Changing an antibody Fv against a HigA antitoxin

The target is a HigA family addiction module antitoxin from Burkholderiales, possibly a single domain of it: EDFMKPMGISARQLAADIDVSPSRISEVVNGQRPITADTALRLGLFFSMEPRFWLNLQTEYDMRIASRTGYDKIAARIRVFQQPAQA

The starting Fv, numbered sequentially along each chain, is: VH: QVHLEESGGGLVKPGGSLRLSCVASGFTFSSYGMSWIRQAPGKGLEWLSYINHDSLLISNADSMKGRFTISRDNARSSLYLQVHSLRVEDTAVYYCARDDSLFPFLPGGFDHWGQGTLVTVSS VL: QSALTQPPSASGTPGQRVTISCSGSSSFGGGLMVHWYQQLPGTAPKLLIYSNRFRPSGVPDRFSGSRSGTSASLAISGLRSEDEADYYCAAFEVSLYETVFGTGTKVTVL

A model of the two together, with the target as the first chain:
Amino acid sequence: EDFMKPMGISARQLAADIDVSPSRISEVVNGQRPITADTALRLGLFFSMEPRFWLNLQTEYDMRIASRTGYDKIAARIRVFQQPAQA
Amino acid sequence: QVHLEESGGGLVKPGGSLRLSCVASGFTFSSYGMSWIRQAPGKGLEWLSYINHDSLLISNADSMKGRFTISRDNARSSLYLQVHSLRVEDTAVYYCARDDSLFPFLPGGFDHWGQGTLVTVSS
Amino acid sequence: QSALTQPPSASGTPGQRVTISCSGSSSFGGGLMVHWYQQLPGTAPKLLIYSNRFRPSGVPDRFSGSRSGTSASLAISGLRSEDEADYYCAAFEVSLYETVFGTGTKVTVL
Repeated sequence: EDFMKPMGISARQLAADIDVSPSRISEVVNGQRPITADTALRLGLFFSMEPRFWLNLQTEYDMRIASRTGYDKIAARIRVFQQPAQA
Repeated sequence: QVHLEESGGGLVKPGGSLRLSCVASGFTFSSYGMSWIRQAPGKGLEWLSYINHDSLLISNADSMKGRFTISRDNARSSLYLQVHSLRVEDTAVYYCARDDSLFPFLPGGFDHWGQGTLVTVSS
Repeated sequence: QSALTQPPSASGTPGQRVTISCSGSSSFGGGLMVHWYQQLPGTAPKLLIYSNRFRPSGVPDRFSGSRSGTSASLAISGLRSEDEADYYCAAFEVSLYETVFGTGTKVTVL
């Protein structure tokens, strides 16, 4: 059951309305599947939003999660490019 | 029945600090994002901060960064807002609200609100 | 800067239709996903409309919402004295990852 919230939009109904499988919607919601351009176009039409809204949202979400959970470990392992000194 | 109850407001001098609490009941608290919203007397609503269900995603209004810290304790079904360096303009009713969204990566509508707790900042 | 602008007031007589606009600044260029809240005097806000046009359970169908571009509208048909309240729109601004509330509209029933 993908949308058991009181908002009244079920995952099954959303999937039917945008002509995709219910599993695609549930996988996007659960973070198992990225929003593709195809899905963004369909969501854009359904919600009357620019399709890029959905891709931008995913980008912001992913960057914030990755930065919060992994930045310090990543930074500790990265060798910053050093331009050779001009002798 | 979904219920949210704020506490921890009161009278504080400028420069002081408070910890606001919100106790949730009637739903699975750990499944929902939460926000703090405030309303100065006679003014409109101002969103302050959001925290997702597992605390991995936190967003704060830009004007409040460094002074307000949101946190949650899912085992106690409780949401918190630590407020520091209080100023007279921080005088407001502070609400906690449950964030109900179609997608977990998109903060949505606030479908349930507490009654609010009043913070008064005055010398 | 991200902003949602509403008229400060609107009024009507019982039975009339009242509309409230919510205009997003250019930072909402992909469009708005707008939620509407009703705040009765002395009470906490209550979700009235979510995601532009959907009504939560218990909200009468005389309340409706719509959106075009970066502008949204709430309509109250069949206005009743109990509708006298403050109304706020809200939307999520993706680039800052913040919720923005509108400036608020006081509806008066004459």

All structures and binding effects here are computed, not measured, and may be mistaken.

In which direction does heavy-chain S59K/D100E push predicted binding? Nowhere; it stays about level. In CDR-H2, Ser59 has no steady contact, while lysine reaches target Arg64, a like-charged partner. In CDR-H3, Asp100 rests against target Lys5 and Met7; the longer glutamate instead meets Pro6 and hydrogen-bonds to the backbone of Met4 and Lys5. Light-chain Tyr50 loses its bond to target Met7, so gains and losses may cancel. Neither change is kept.

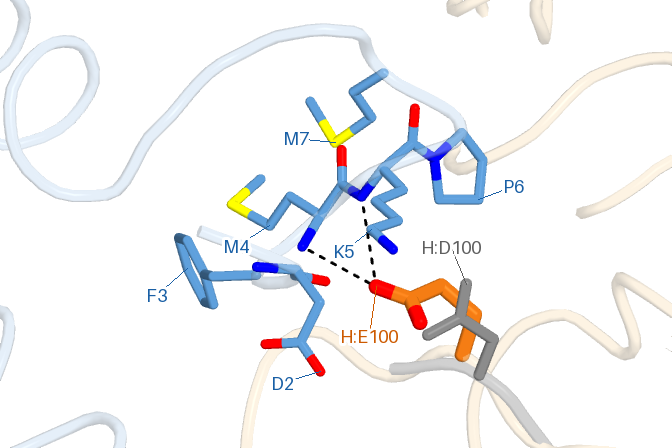
Heavy-chain D100E beside target Met4, Lys5, Pro6 and Met7, with the old side chain gray, the new one orange and target residues blue. Throughout, dashed lines are the polar contacts of just the one model drawn; a bond that most other predictions lack is treated as absent in the text.

Would the heavy-chain L102F variant outcompete the parent sequence, the best design so far, for the target? Plausibly not; they are predicted to be evenly matched. Leu102 in CDR-H3 touches target Ile9, Leu14 and Phe47. Phenylalanine gives up Phe47 but adds Ser10, Ala11, Ile25 and Val29. This largely hydrophobic patch seems to accept either side chain, and leucine stays.

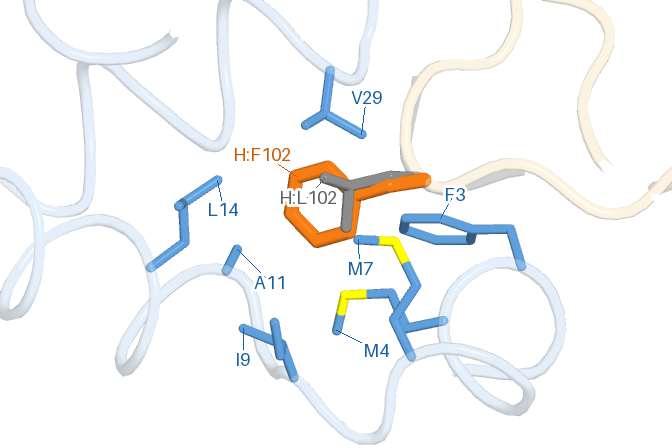
Heavy-chain L102F with target Ile9, Ala11, Leu14 and Val29.

Relative to the parent sequence, would heavy-chain S55N/F105Y be expected to raise or lower binding? Neither, most likely. Ser55 in CDR-H2 only grazes target Arg68, and asparagine makes a backbone hydrogen bond with it. At position 105 in CDR-H3, tyrosine lies against target Ile35, Leu57 and Tyr61 just as phenylalanine does, with no bond from its added hydroxyl. The pair is set aside.

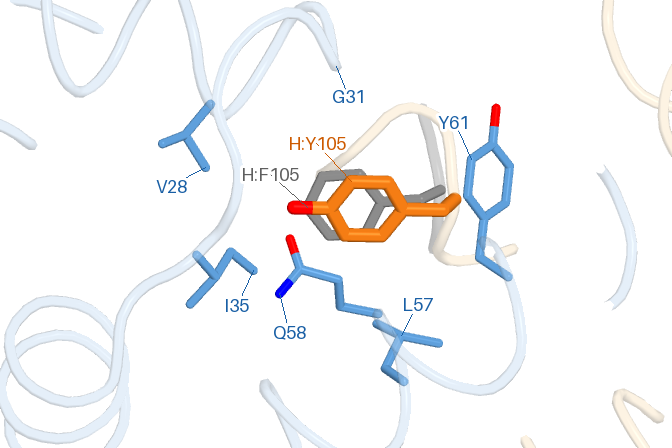
Heavy-chain F105Y with target Ile35, Leu57 and Tyr61.

Does the light-chain M33F variant hold the target more tightly? Seemingly not; its predicted grip is similar. Met33 in CDR-L1 nestles against target Phe47, Met49 and Trp54, and phenylalanine adds Phe53. A ring is chemically at home among these aromatics, but flexible methionine apparently serves as well and is retained.

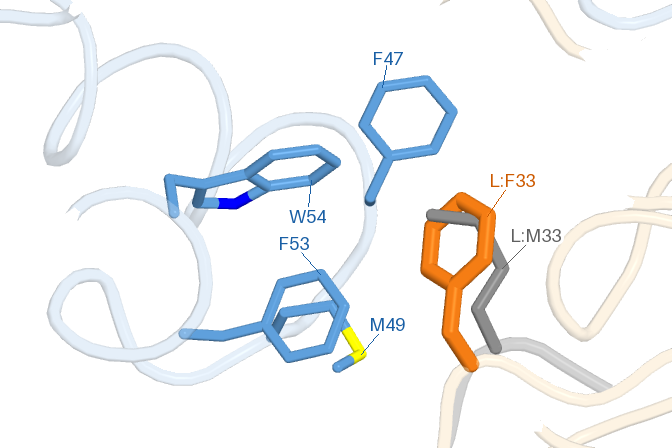
Light-chain M33F with target Phe47, Met49, Phe53 and Trp54.

Does light-chain Y97F strengthen or weaken the modelled complex? It does neither. With or without its hydroxyl, this CDR-L3 ring lies against target Glu60, Tyr61 and Arg64, suggesting that the hydroxyl contributes little. Heavy-chain Leu56 gains a backbone hydrogen bond to target Arg68, to no evident benefit. Tyrosine stays.

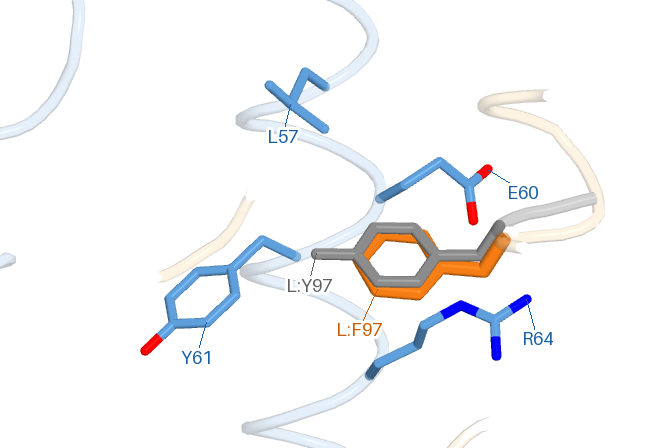
Light-chain Y97F with target Glu60, Tyr61 and Arg64.

If the parent sequence acquires heavy-chain I58Y/light-chain G30A, which way would predicted binding move? Probably nowhere. Ile58 in CDR-H2 skims target Arg68, whereas tyrosine leans on it and hydrogen-bonds with it. In CDR-L1, Gly30 brushes target Met49 and Glu50, and alanine sets its methyl against Glu50. Contacts with such flexible, charged side chains may be worth little, since water competes for them. Both changes are dropped.

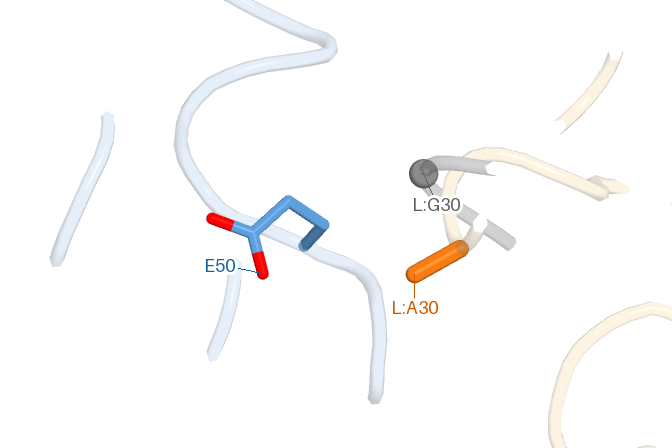
Light-chain G30A beside target Glu50.

In which direction does light-chain G30P push predicted binding? It stays put. Proline restricts the backbone far more than glycine, and it settles against target Glu50 and Arg52. As with alanine, the nonpolar addition offers these charges no complementary partner, which may explain the flat result. Glycine remains.

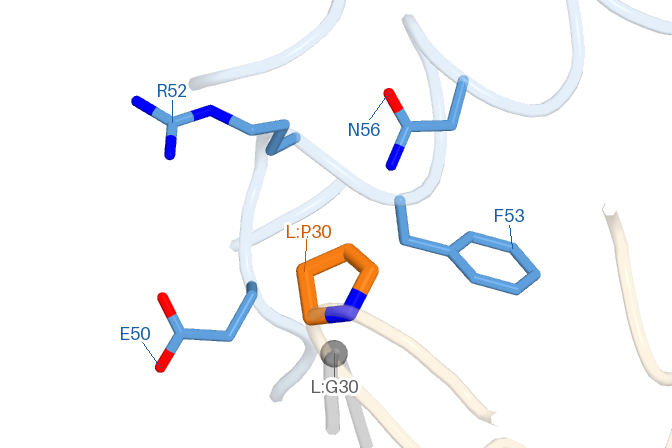
Light-chain G30P with target Glu50 and Arg52.

Would the heavy-chain I58Y/light-chain Y97D variant outcompete the parent sequence? Plausibly not; the prediction is roughly a tie. Tyr58 again leans on target Arg68, now without hydrogen bonds. Asp97 trades the ring's contacts with target Glu60 and Tyr61 for a salt bridge to Arg64. The pose shifts, and heavy-chain Phe103 leaves target Val28 and Val29. Charge pairing may offset lost packing, but the movement blurs that reading. The parent sequence stands.

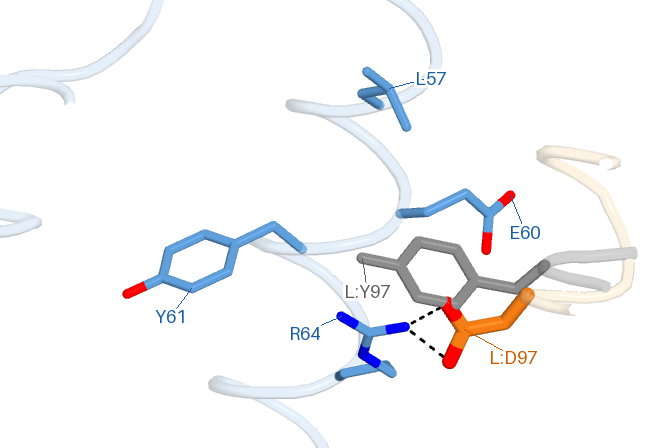
Light-chain Y97D with target Glu60, Tyr61 and Arg64.

Would light-chain F54M be expected to raise or lower binding? Neither; it would likely be unchanged. Phe54 in CDR-L2 covers target Ile9, Phe46 and Phe47, while methionine only brushes Ile9 and Phe46. That so much contact can go without a clear cost suggests this ring is no essential anchor. With nothing gained, phenylalanine stays.

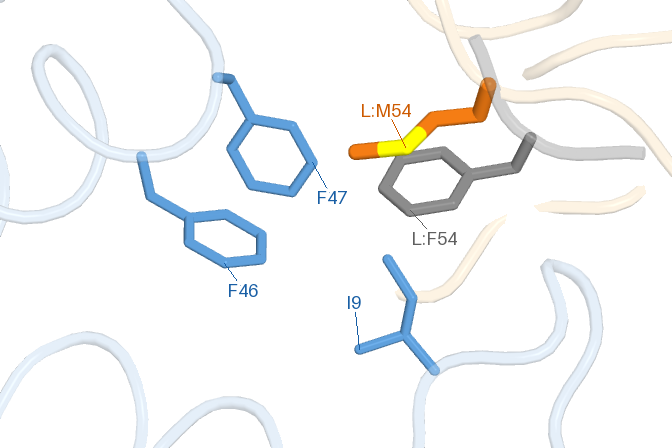
Light-chain F54M with target Ile9, Phe46 and Phe47.

Does the light-chain F92L variant hold the target more tightly? Seemingly yes, according to the prediction. Phe92 in CDR-L3 presses against target Leu57, which the smaller leucine hardly reaches, so direct contact does not explain the gain. Elsewhere, light-chain framework Arg67 forms a salt bridge with target Glu50. Removing bulk may let the light chain seat more comfortably. This variant becomes the parent sequence.

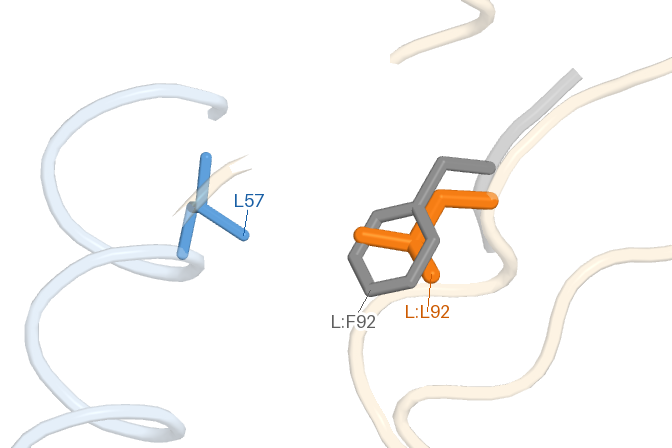
Light-chain F92L beside target Leu57.

Does heavy-chain S101P/light-chain F54L strengthen or weaken the modelled complex? It does neither. Ser101 in CDR-H3 grazes target Lys5 and Met7, and proline rests against Phe3 instead. Light-chain Phe54, which in this parent sequence touches target Phe47, gives way to a leucine touching both Ile9 and Phe47. Heavy-chain Asp100 loses contact with target Pro6. Position 54 again seems tolerant of another hydrophobic residue, but neither change is adopted.

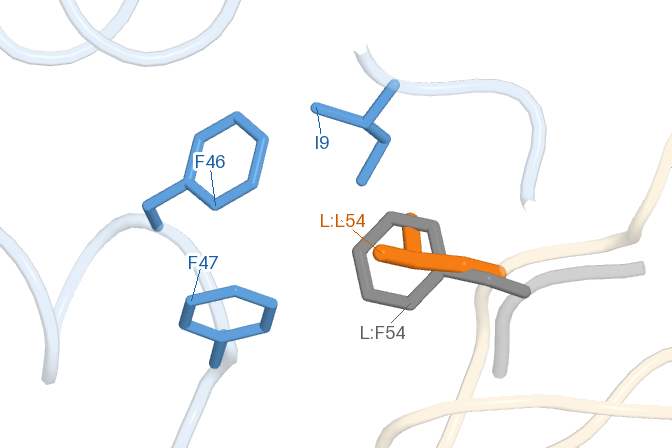
Light-chain F54L with target Ile9, Phe46 and Phe47.

If the parent sequence acquires heavy-chain L57G, which way would predicted binding move? Downward, most likely. Leu57 in CDR-H2 lies against target Tyr61 and Arg64, whose ring and long stem suit a nonpolar neighbor. Glycine loses both and only skims Ile65 and Arg68. It probably costs packing while also loosening the loop, with nothing in return. Leucine is kept.

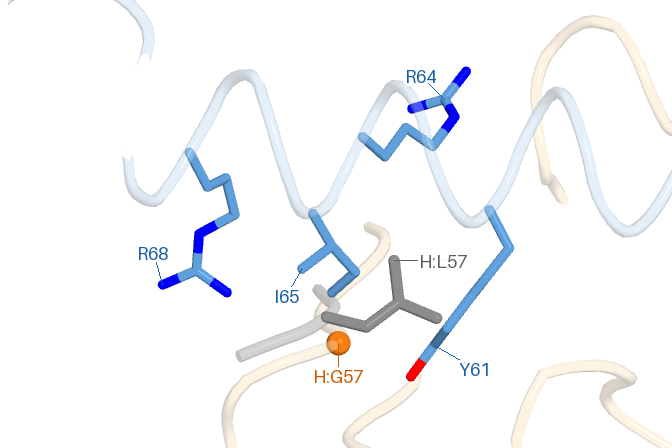
Heavy-chain L57G with target Tyr61, Arg64, Ile65 and Arg68.

In which direction does light-chain S95G/L96F push predicted binding? Downward. Locally, CDR-L3 looks much the same: position 95 still brushes target Glu60 and Arg64, and position 96 keeps its backbone hydrogen bond with Arg64. Farther away, the salt bridge from light-chain Arg67 to target Glu50 disappears. Added flexibility or bulk might unsettle the light chain, but neither change can be singled out. Both are discarded.

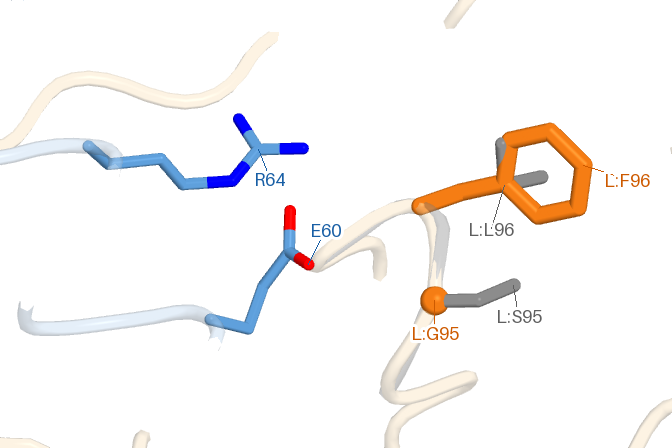
Light-chain S95G/L96F with target Glu60 and Arg64.

Would the heavy-chain F105I/D111A variant outcompete the parent sequence? Yes, it is predicted to. Both positions lie in CDR-H3. Isoleucine keeps phenylalanine's contacts with target Ile35, Leu57 and Tyr61, and exchanges Val28 for Gln58. Asp111 hardly meets target Pro6, whereas alanine sits against it. A branched side chain may fit the helix face better, and a methyl suits a proline ring better than a charge does, but the credit cannot be divided. Both changes enter the parent sequence.

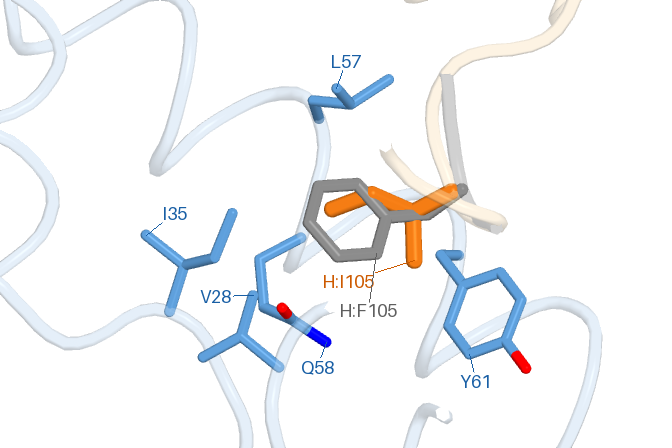
Heavy-chain F105I with target Val28, Ile35, Leu57, Gln58 and Tyr61.

Relative to this parent sequence, would heavy-chain G33D/A111P be expected to raise or lower binding? Lower it, most likely. Position 33 in CDR-H1 has no steady target contact as glycine or aspartate, and Pro111 loses alanine's contact with target Pro6. The pose shifts, taking heavy-chain Phe103 away from target Val28, Leu43 and Phe47. Either change might distort CDR-H3 and unseat that ring. Neither is carried forward.

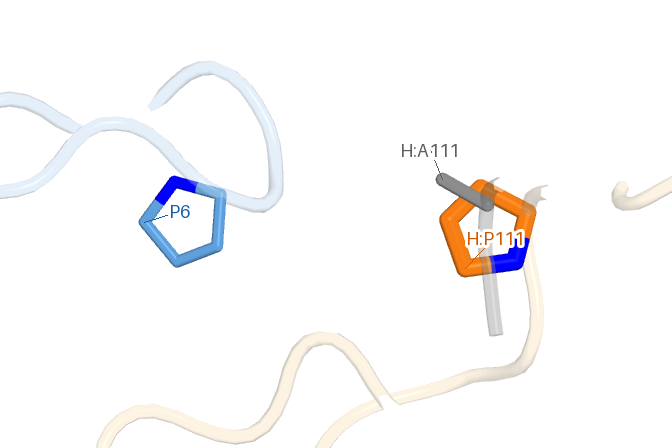
Heavy-chain A111P near target Pro6.

Does the heavy-chain L57P variant hold the target more tightly? Seemingly not; its predicted grip stays similar. Proline gives up leucine's contacts with target Tyr61 and Arg64, but makes a backbone hydrogen bond with Arg68. Its neighbors join in, Leu56 against target Ile65 and Arg68, and Ile58 through a backbone bond with Arg64. Light-chain Tyr50 and Arg67 lose their links to target Met7 and Glu50, respectively. Unlike glycine, proline may hold the loop in a shape that compensates. Leucine stays.

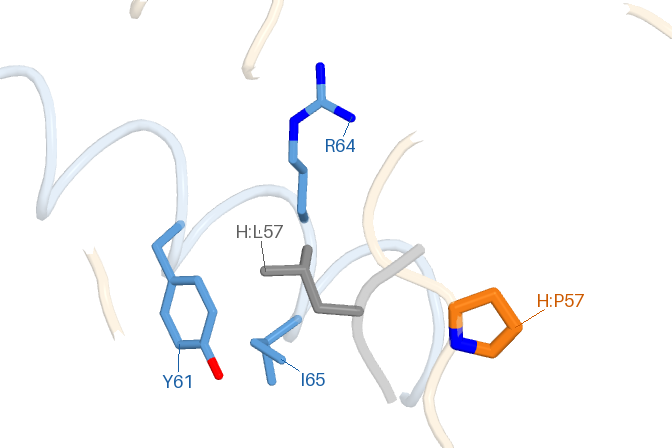
Heavy-chain L57P with target Tyr61, Arg64 and Ile65.

Does heavy-chain S101P/light-chain M33F strengthen or weaken the modelled complex? It weakens it. Position 101 has no steady contact before or after, and Phe33 touches the same target residues as Met33 now does: Phe47, Met49, Phe53 and Trp54. Within CDR-H3, however, Asp100, Leu102 and Leu106 lose target Pro6, Val29 and Phe53, respectively, while Pro104 gains Asn30 and Gly31. Each change appeared in an earlier neutral variant, so the cost may come from combining them or from the altered parent sequence. Both are left out.

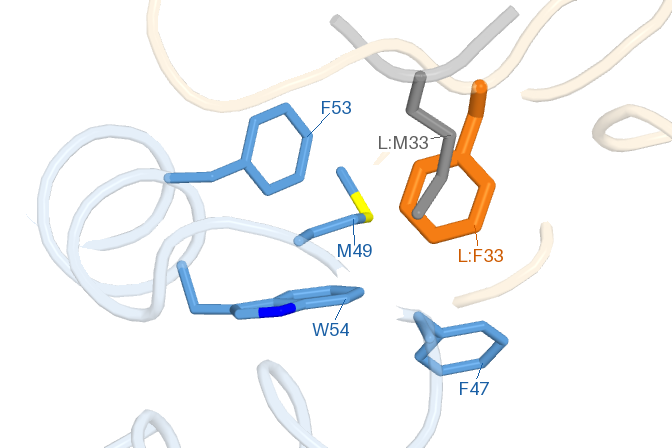
Light-chain M33F with target Phe47, Met49, Phe53 and Trp54.

If the parent sequence acquires heavy-chain I105V/light-chain Y97I, which way would predicted binding move? Downward, most likely. Light-chain Ile97 keeps tyrosine's contacts with target Glu60 and Arg64 and adds Tyr61. Heavy-chain Val105 leaves isoleucine's site for target Val28, Val29 and Leu43, with a backbone bond to Trp54. Heavy-chain Phe103 in turn abandons target Leu43 and Phe47 for Tyr61. The rearranged loop probably fills the hydrophobic surface less well, though either change could be responsible. Neither is kept.

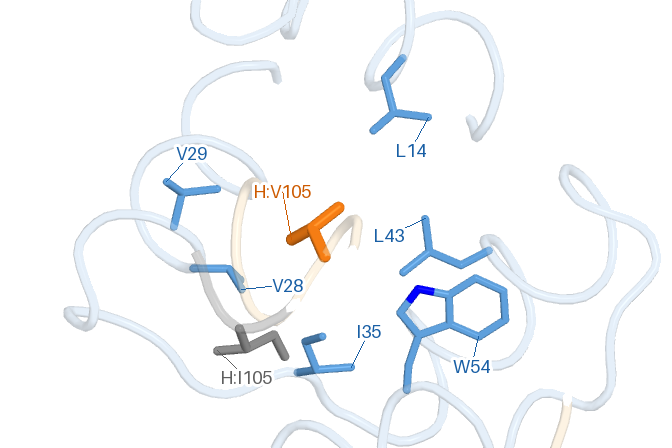
Heavy-chain I105V, with the old binder laid onto the new pose, among target Val28, Val29, Ile35, Leu43 and Trp54.

The best design overall carries light-chain F92L and heavy-chain F105I/D111A. It is predicted to bind far better than the starting Fv, with moderate confidence in the modelled interface: VH: QVHLEESGGGLVKPGGSLRLSCVASGFTFSSYGMSWIRQAPGKGLEWLSYINHDSLLISNADSMKGRFTISRDNARSSLYLQVHSLRVEDTAVYYCARDDSLFPILPGGFAHWGQGTLVTVSS VL: QSALTQPPSASGTPGQRVTISCSGSSSFGGGLMVHWYQQLPGTAPKLLIYSNRFRPSGVPDRFSGSRSGTSASLAISGLRSEDEADYYCAALEVSLYETVFGTGTKVTVL

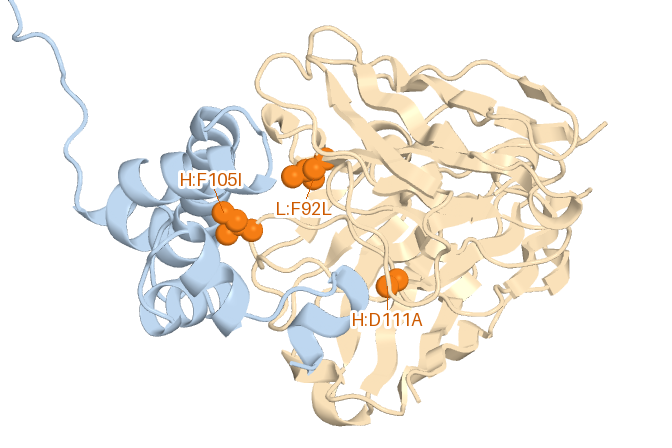
The final complex, with the target pale blue, the binder pale orange and the side chains that differ from the start as orange spheres.

The predictions favor a hydrophobic CDR-H3 spread across the target's nonpolar helix surfaces. Heavy-chain Phe103 supplies a ring against target Val28, Leu43, Phe47 and Trp54. Beside it, aliphatic Leu102 covers target Phe3, Met4, Met7 and Val29, Ile105 covers Ile35, Leu57, Gln58 and Tyr61, and Leu106 covers Phe53, Trp54 and Leu57. Light-chain Met33, Phe54 and Val94 extend this nonpolar surface. The favored design has leucine in place of a ring at light-chain 92, and pairs heavy-chain Ile105 with a small, uncharged Ala111 against target Pro6.

Around that core, the models favor leucine, or equally proline, at heavy-chain 57. Light-chain Tyr50 hydrogen-bonds to the target backbone from Pro6 to Gly8, and light-chain Arg67 offers a positive charge to target Glu50. Larger rings in the core and extra contacts with target Arg64 or Arg68 bring no predicted gain. The changes to avoid are glycine at heavy-chain 57, the light-chain S95G/L96F pair, and combinations that disturb the seating of CDR-H3, especially those that pull Phe103 away from target Leu43 and Phe47.